User: The target is the tail terminator protein: MQIPTDITPRPDIEDILCDLLEQKVTQIVPMPKVVTELPADYEQYLEQTPFLTVRKTTGAGAVEAQVDVSFIEITVIYRSRREAWQLLNYLTAWLTSLDGAADLGPARLVSIEEVRSPVMPQWLNPEHRRVQADFRVEIRRPR

The starting design is a 68-residue minibinder: GEEAAVRRFRRMSREEKIAYIERYVENNLDAIEYLYGAAAGGSRRMLRFAQAEERGFLRFLAALLRAL

The predicted pose of the binder on its target:
């Protein structure tokens, strides 16, 4: 498929966050695999490697012409629920420590805040080796 | 989801069911212990997570025991 390049689309927040997380997780042993969609055979690898999924659930739209708000689910799936929580809590602390100084390539980070579902606690998961956090992410596009 | 997990569990042999429950209990108690340990420093956020994990653990354990 070929698409014209005369119009610049909005930044792909899932791709941006995956790239950001891929750089950070190189410091983690075993190194998590960062994905937007679990491969069909992911269970085969869970004894050795955590999976870290990034999924945009909804966007609130632009607050201003150059500012986008997105709601993002980050899920850790691993062999041990304790280790999954340890990893998720570490990454949450790191993500929320980033502020308007973070350069995300095609965009500049304005804020990342952890949010909770008002309907159901996000930490309840029937499969119990999967833990999740939700974030409100605000980015600013360059001019 | 929970229903699909219970259906898979029902198809197991009794020996497999008991081993499954043992692994489920061990893995969740270890995680709950971590979360309560993390909450001991006074974090209300971590305490809420520990309590929610404990409630979810007990709820699904009850579903497994009913299907045993």
């Amino acid at each position: 498929m070929q698409i014209p390049t005369d119009i610049t689309p909005r930044p792909d927040i899932e791709d941006i966050l995956c790239d950001l997380l891929e750089q950070k997780v190189t410091q983690i042993v075993p190194m998590p695999k960062v994905v937007t969609e679990l491969p069909a055979d992911y269970e085969q690898y869970l004894e050795q490697t955590p999976f870290l999924t990034v999924r945009k659930t909804t966007g609130a739209g632009a607050v201003e012409a150059q500012v986008d708000v997105s709601f993002i689910e980050i899920t850790v799936i691993y062999r041990s629920r304790r280790e999954a929580w340890q990893l998720l809590n570490y990454l949450t602390a790191w993500l929320t420590s980033l502020d308007g100084a973070a350069d995300l390539g095609p965009a500049r980070l304005v804020s990342i805040e952890e949010v909770r579902s008002p309907v159901m606690p996000q930490w309840l998961n029937p499969e119990h080796r999967r833990v999740q956090a939700d974030f409100r992410v605000e980015i600013r596009r360059p001019r | 989801g929970e229903e699909a997990a219970v259906r898979r569990f029902r198809r197991m042999s009794r020996e497999e069911k008991i081993a499954y429950i043992e692994r489920y209990v061990e893995n969740n108690l270890d995680a709950i212990e971590y979360l309560y340990g993390a909450a001991a420093g006074g974090s209300r956020r971590m305490l809420r997570f520990a309590q929610a994990e404990e409630r979810g653990f007990l709820r699904f354990l009850a579903a497994l025991l009913r299907a045993l």

Where does it sit?

Reply: Its second and third helices lie against the target helix bearing Arg81, Arg82, Trp85, Gln86 and Asn89, with target Glu114 and Arg116 nearby. All structures and binding effects described here are computed, and none is measured.

User: What does p.Leu35Tyr do in helix 2?

Reply: The mutant is a far poorer predicted binder than the start. Binder Leu35 rests against target Trp85, and the larger tyrosine may not fit there, although the mutant has no reliable pose to confirm this.

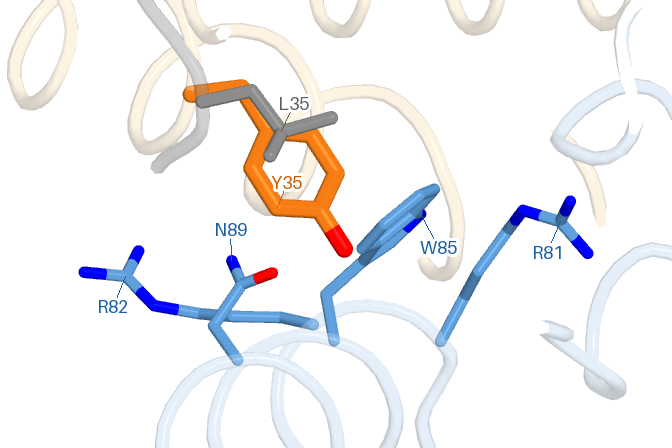
The p.Leu35Tyr edit overlaid on the earlier pose near target Trp85, with the old side chain gray, the new one orange and target residues blue. In every panel, a dashed line is a polar contact in that particular model; a bond that most other predictions lack is treated as absent in the text.

User: And p.Ala31Asp/p.Phe49Ala?

Reply: It underperforms the start in silico. Binder Ala31 originally meets target Arg81 and Arg82, while binder Phe49 covers target Trp85. The mutant's placement is uncertain, and either crowding from aspartate or lost hydrophobic surface could be responsible.

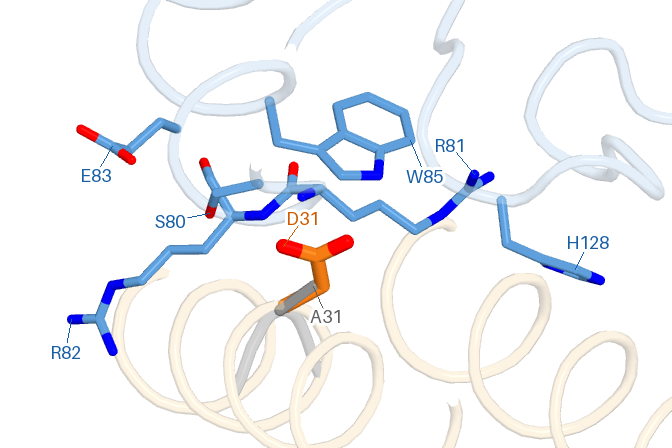
The p.Ala31Asp edit on the earlier pose, near target Arg81 and Arg82.

User: What about p.Met46Ser in helix 3?

Reply: This is a much poorer predicted binder. Binder Met46 lies against target Asn89, which serine may be too short to reach, but no dependable pose emerges.

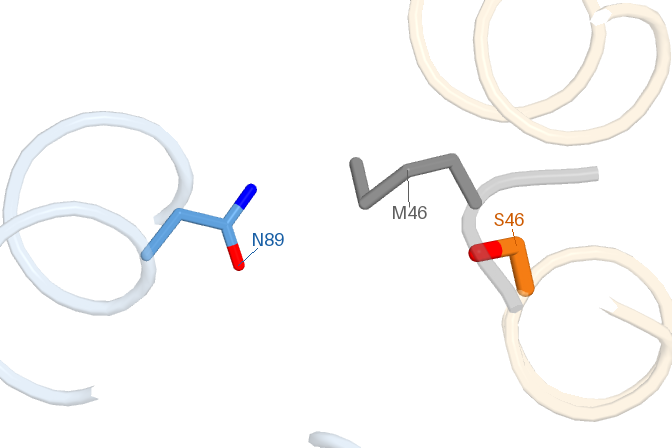
The p.Met46Ser edit beside target Asn89.

User: How does p.Gly56Ala fare?

Reply: It roughly ties with the start in silico and is not kept. The helix 3 glycine only grazes target Leu124, and alanine finds no lasting partner, though binder Asn28 gains a hydrogen bond to target Arg81.

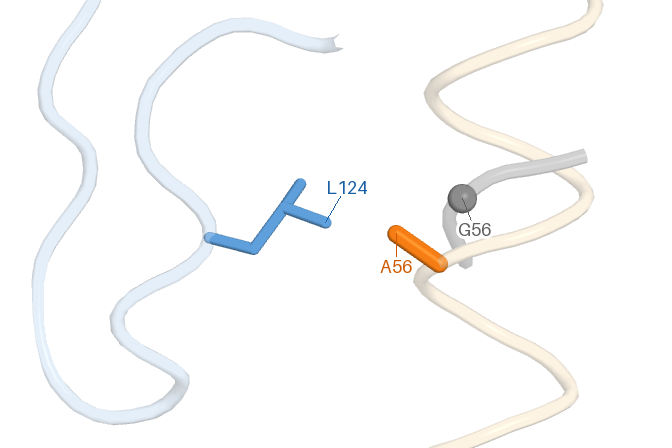
The p.Gly56Ala edit beside target Leu124.

User: And together, as p.Met46Ser/p.Gly56Ala?

Reply: The pair underperforms badly in silico. It cannot be placed reliably, leaving the contacts with target Asn89 and Leu124 in doubt. The single mutants point to serine as the likely cause.

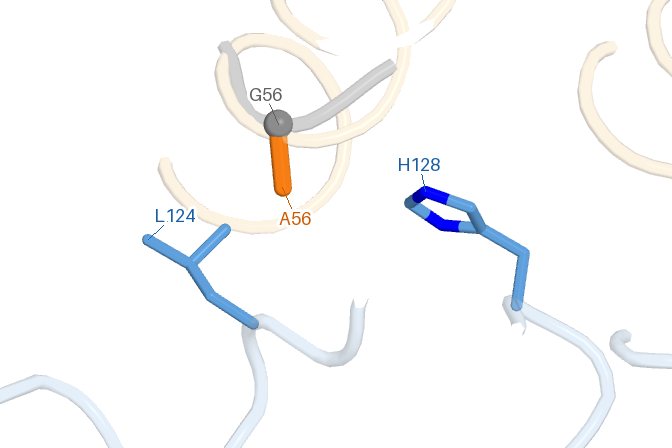
The p.Gly56Ala edit on the earlier pose, near target Leu124 and His128.

User: What happens with p.Asn28Leu/p.Arg48Gln?

Reply: The result is a far poorer predicted binder. In the start, binder Asn28 brushes target Arg81, and binder Arg48 sits near the similarly charged target Arg116. Removing that repulsion sounds useful, but the mutant has no trustworthy pose, and the two effects cannot be separated.

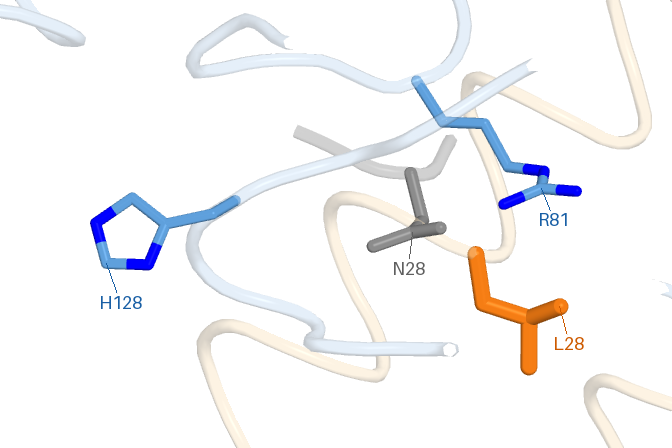
The p.Asn28Leu edit near target Arg81 and His128.

User: What does p.Asn27Asp do in helix 2?

Reply: It outperforms the start in silico and becomes the working design. Aspartate keeps asparagine's packing against target Arg81 and its hydrogen bond to that residue's backbone, while adding a salt bridge to target Arg129. A negative charge on nearly the same shape appears to suit this basic patch. Binder Arg48 also settles against target Arg116.

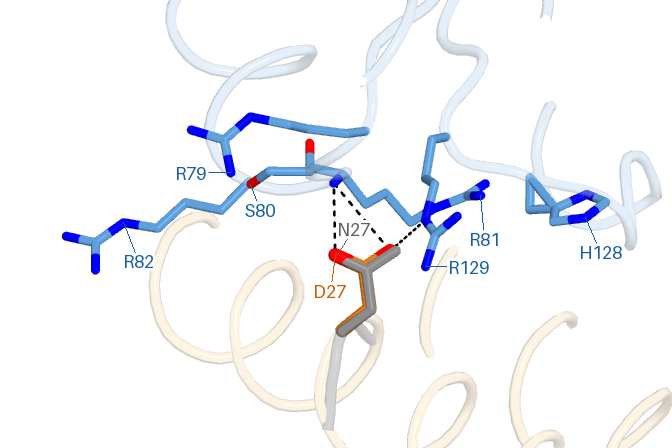
The p.Asn27Asp edit among target Ser80, Arg81 and Arg129.

User: And p.Tyr20Glu, earlier in that helix?

Reply: It is a far poorer predicted binder than the working design. Binder Tyr20 has no consistent target contact in this pose, and the mutant's position is unresolved, so contacts do not explain the drop.

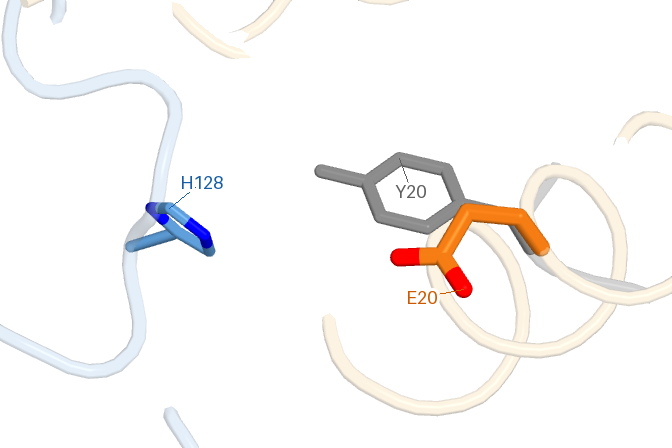
The p.Tyr20Glu edit on the earlier pose, near target His128.

User: How about p.Glu2Asp in helix 1?

Reply: Predicted binding is about the same, so glutamate stays. A glancing contact with target Pro126 gives way to one with target Trp123, and binder Asp27 adds packing against target Arg129.

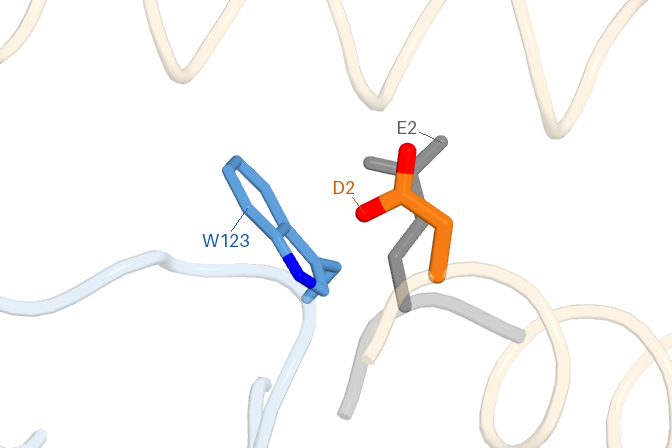
The p.Glu2Asp edit near target Trp123, with the old binder overlaid on the new pose.

User: What comes of p.Phe49Leu in helix 3?

Reply: This mutant is a better predicted binder, and Leu49 joins Asp27 in the working design. Both old and new side chains press against target Trp85, and leucine may fit its ring more comfortably. The contacts show no clear gain, however: binder Tyr34 loses a hydrogen bond to target Asn89, and binder Arg48 loses its packing against target Arg116.

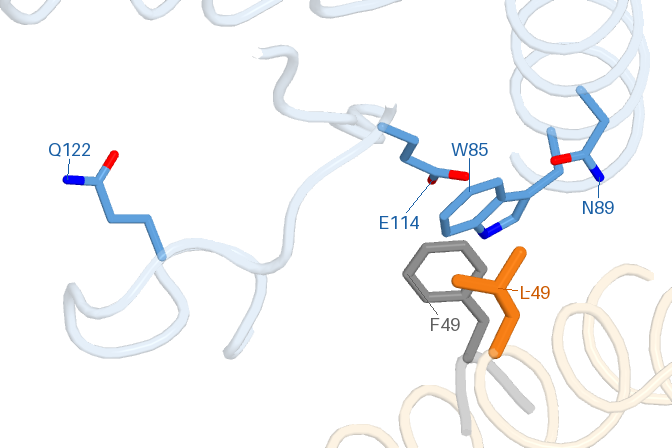
The p.Phe49Leu edit near target Trp85 and Asn89.

User: And p.Asn28Asp in helix 2?

Reply: It underperforms the working design in silico. A faint contact with target Arg81 becomes a salt bridge, and binder Glu53 gains packing against the same arginine. These favorable-looking changes leave the decline unexplained.

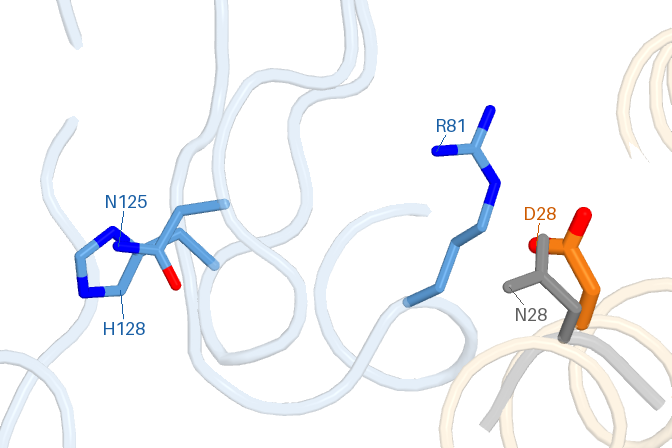
The p.Asn28Asp edit near target Arg81, Asn125 and His128.

User: What does p.Asp30Tyr do nearby?

Reply: It makes a much poorer predicted binder. Binder Asp30 lies against target Arg82 and forms a salt bridge with it. Tyrosine removes the charge and adds bulk, either of which might explain why no convincing pose appears.

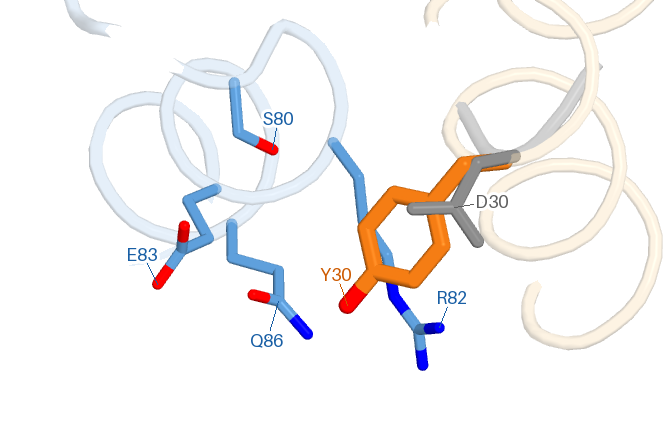
The p.Asp30Tyr edit on the earlier pose, near target Arg82 and Gln86.

User: How does p.Leu49Ile compare?

Reply: The two are about level in silico, and leucine stays. Isoleucine still meets target Trp85 and also reaches target Val119. Binder Tyr24 gains a hydrogen bond to target Gln122, and binder Phe60 meets target Trp123. Either branched side chain seems acceptable.

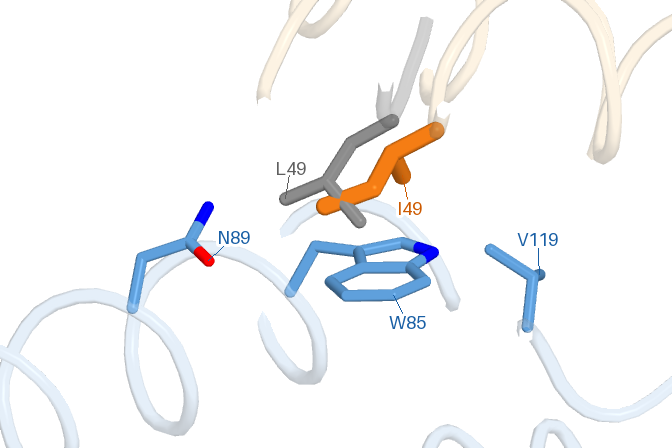
The p.Leu49Ile edit near target Trp85 and Val119.

User: What about p.Asn28Asp/p.Met46Asn?

Reply: It outperforms the working design by a wide margin in silico, and both edits are carried forward. Binder residue 28 trades its light touch on target Arg81 for packing against target Trp123 and a salt bridge to target Arg129. Binder Asn46 hydrogen-bonds to target Asn89, where methionine only packs. Binder Tyr24 gains contact with target Glu127 and Arg129, and binder Glu2 with target Pro126, while binder Asp30 loses its salt bridge.

Because p.Asn28Asp alone underperforms, Asn46 makes the difference in this background, perhaps by letting the aspartate find other partners. Its effect without Asp28 is unknown.

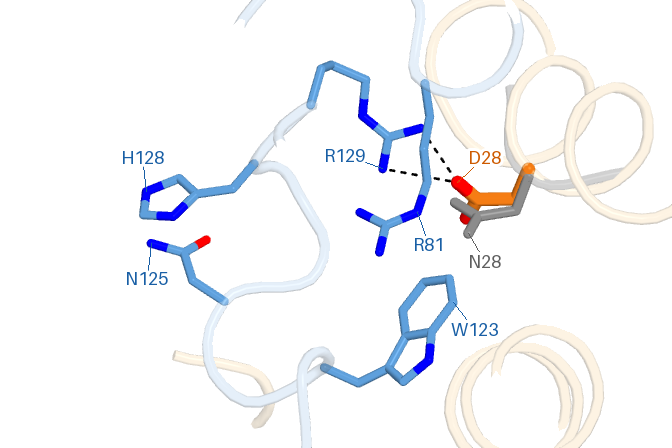
The p.Asn28Asp edit among target Arg81, Trp123 and Arg129.

User: What does p.Tyr24Phe do in helix 2?

Reply: The mutant is a far poorer predicted binder than the new working design. The ring still meets target Glu127 but no longer target Arg129. Binder Glu2 also loses its packing against target Pro126, and binder Asn46 its bond to target Asn89, suggesting that the hydroxyl helps hold the wider arrangement.

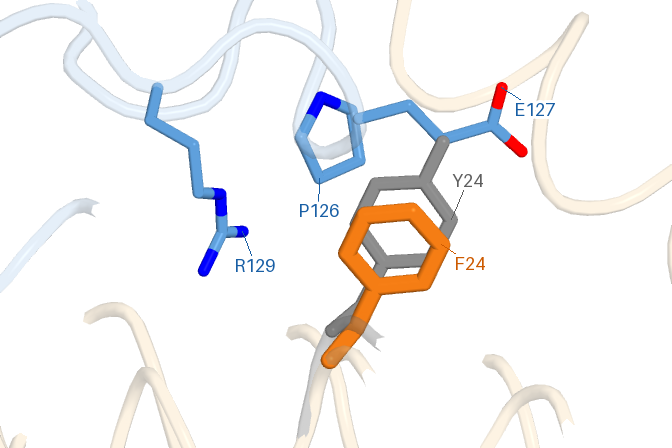
The p.Tyr24Phe edit near target Pro126, Glu127 and Arg129.

User: And p.Tyr34Leu/p.Arg48Tyr?

Reply: In silico, it underperforms heavily. Binder Tyr34 spans target Arg82, Trp85 and Gln86 and hydrogen-bonds to target Asn89, while binder Arg48 leans on target Arg116. Leucine's side chain cannot supply that bond, but with two edits and no reliable pose, neither can be singled out.

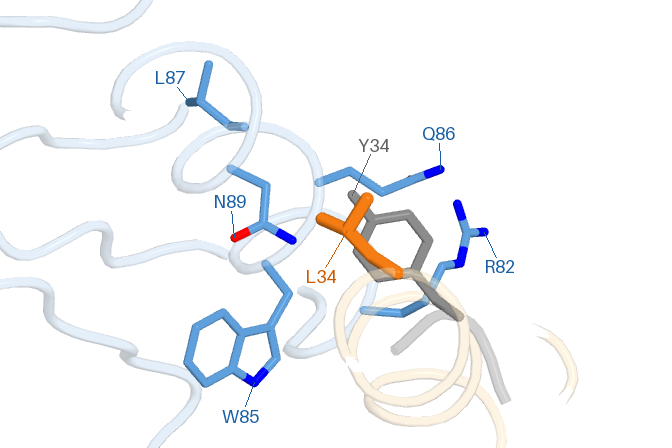
The p.Tyr34Leu edit on the earlier pose, near target Arg82, Trp85 and Asn89.

User: How does p.Tyr24Met fare?

Reply: It is a much poorer predicted binder. Methionine keeps neither of tyrosine's contacts with target Glu127 and Arg129. Binder Asp27 loses hydrogen bonds to target Ser80 and the Arg82 backbone, and binder Asp28 loses its salt bridge, although binder Asp30 regains its own. A flexible chain seems unable to support these neighbors as tyrosine does.

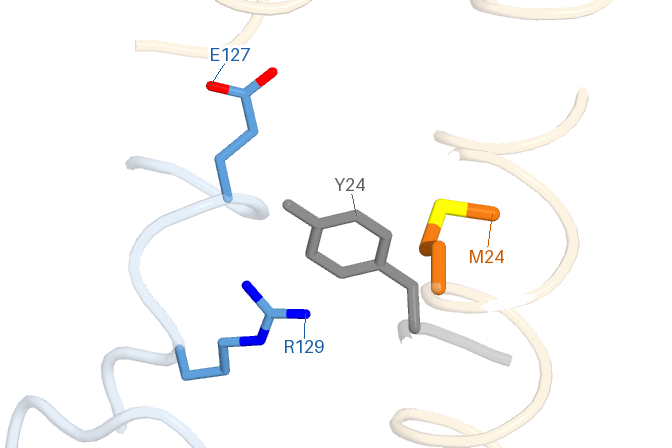
The p.Tyr24Met edit near target Glu127 and Arg129.

User: What about p.Tyr20Ile?

Reply: This mutant underperforms sharply in silico. In the working design, Tyr20 lies against target Glu127 and hydrogen-bonds to it. Isoleucine instead meets target Pro126, and the pose shifts. Binder Arg23 gains a salt bridge to target Glu47, and binder Tyr24 engages target Pro126, but binder Glu2 and Phe60 lose that proline and binder Phe57 loses target Trp123. The tyrosine probably helps align the binder along this loop.

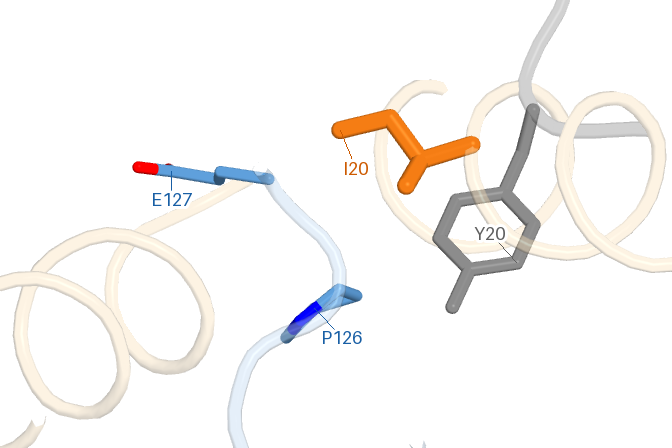
The p.Tyr20Ile edit near target Pro126 and Glu127.

User: Which design comes out best overall?

Reply: It is p.Asn27Asp/p.Asn28Asp/p.Met46Asn/p.Phe49Leu, a far better predicted binder than the start, with a confidently modelled interface.

Its sequence is: GEEAAVRRFRRMSREEKIAYIERYVEDDLDAIEYLYGAAAGGSRRNLRLAQAEERGFLRFLAALLRAL

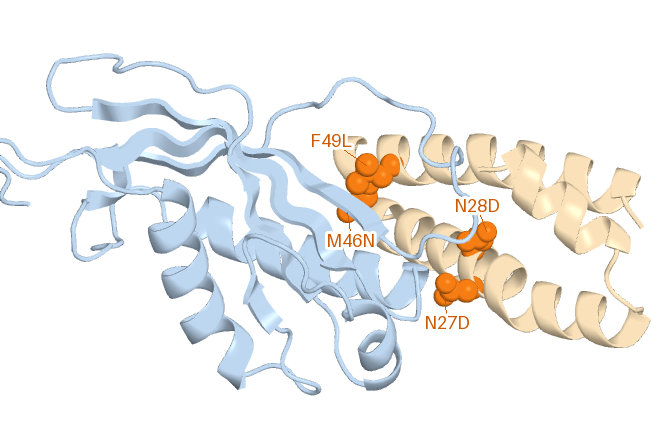
The final complex, with the target pale blue, the binder pale orange and side chains that differ from the start as orange spheres.

User: What does this target want from a binder?

Reply: The predictions favor carefully placed acids facing its arginines. Binder Asp27 pairs with target Arg129, and binder Glu53, never varied, with target Arg81. Binder Asp28 is favored only alongside Asn46, whose amide bonds to target Asn89.

Around target Trp85, they favor hydrophobic cover from binder Leu35 and leucine or isoleucine at position 49, with binder Tyr34 alongside. Along the target loop from Trp123 to Arg129, they favor tyrosines at binder positions 20 and 24, with binder Phe57 and Phe60 adding aromatic contact.

The edits to avoid in the binder are tyrosine at 30 or 35, serine at 46, and replacement of Tyr20 or Tyr24, where even phenylalanine at 24 falls far short. An added salt bridge does not by itself ensure better predicted binding, so each edit is best judged together with the rest of the interface.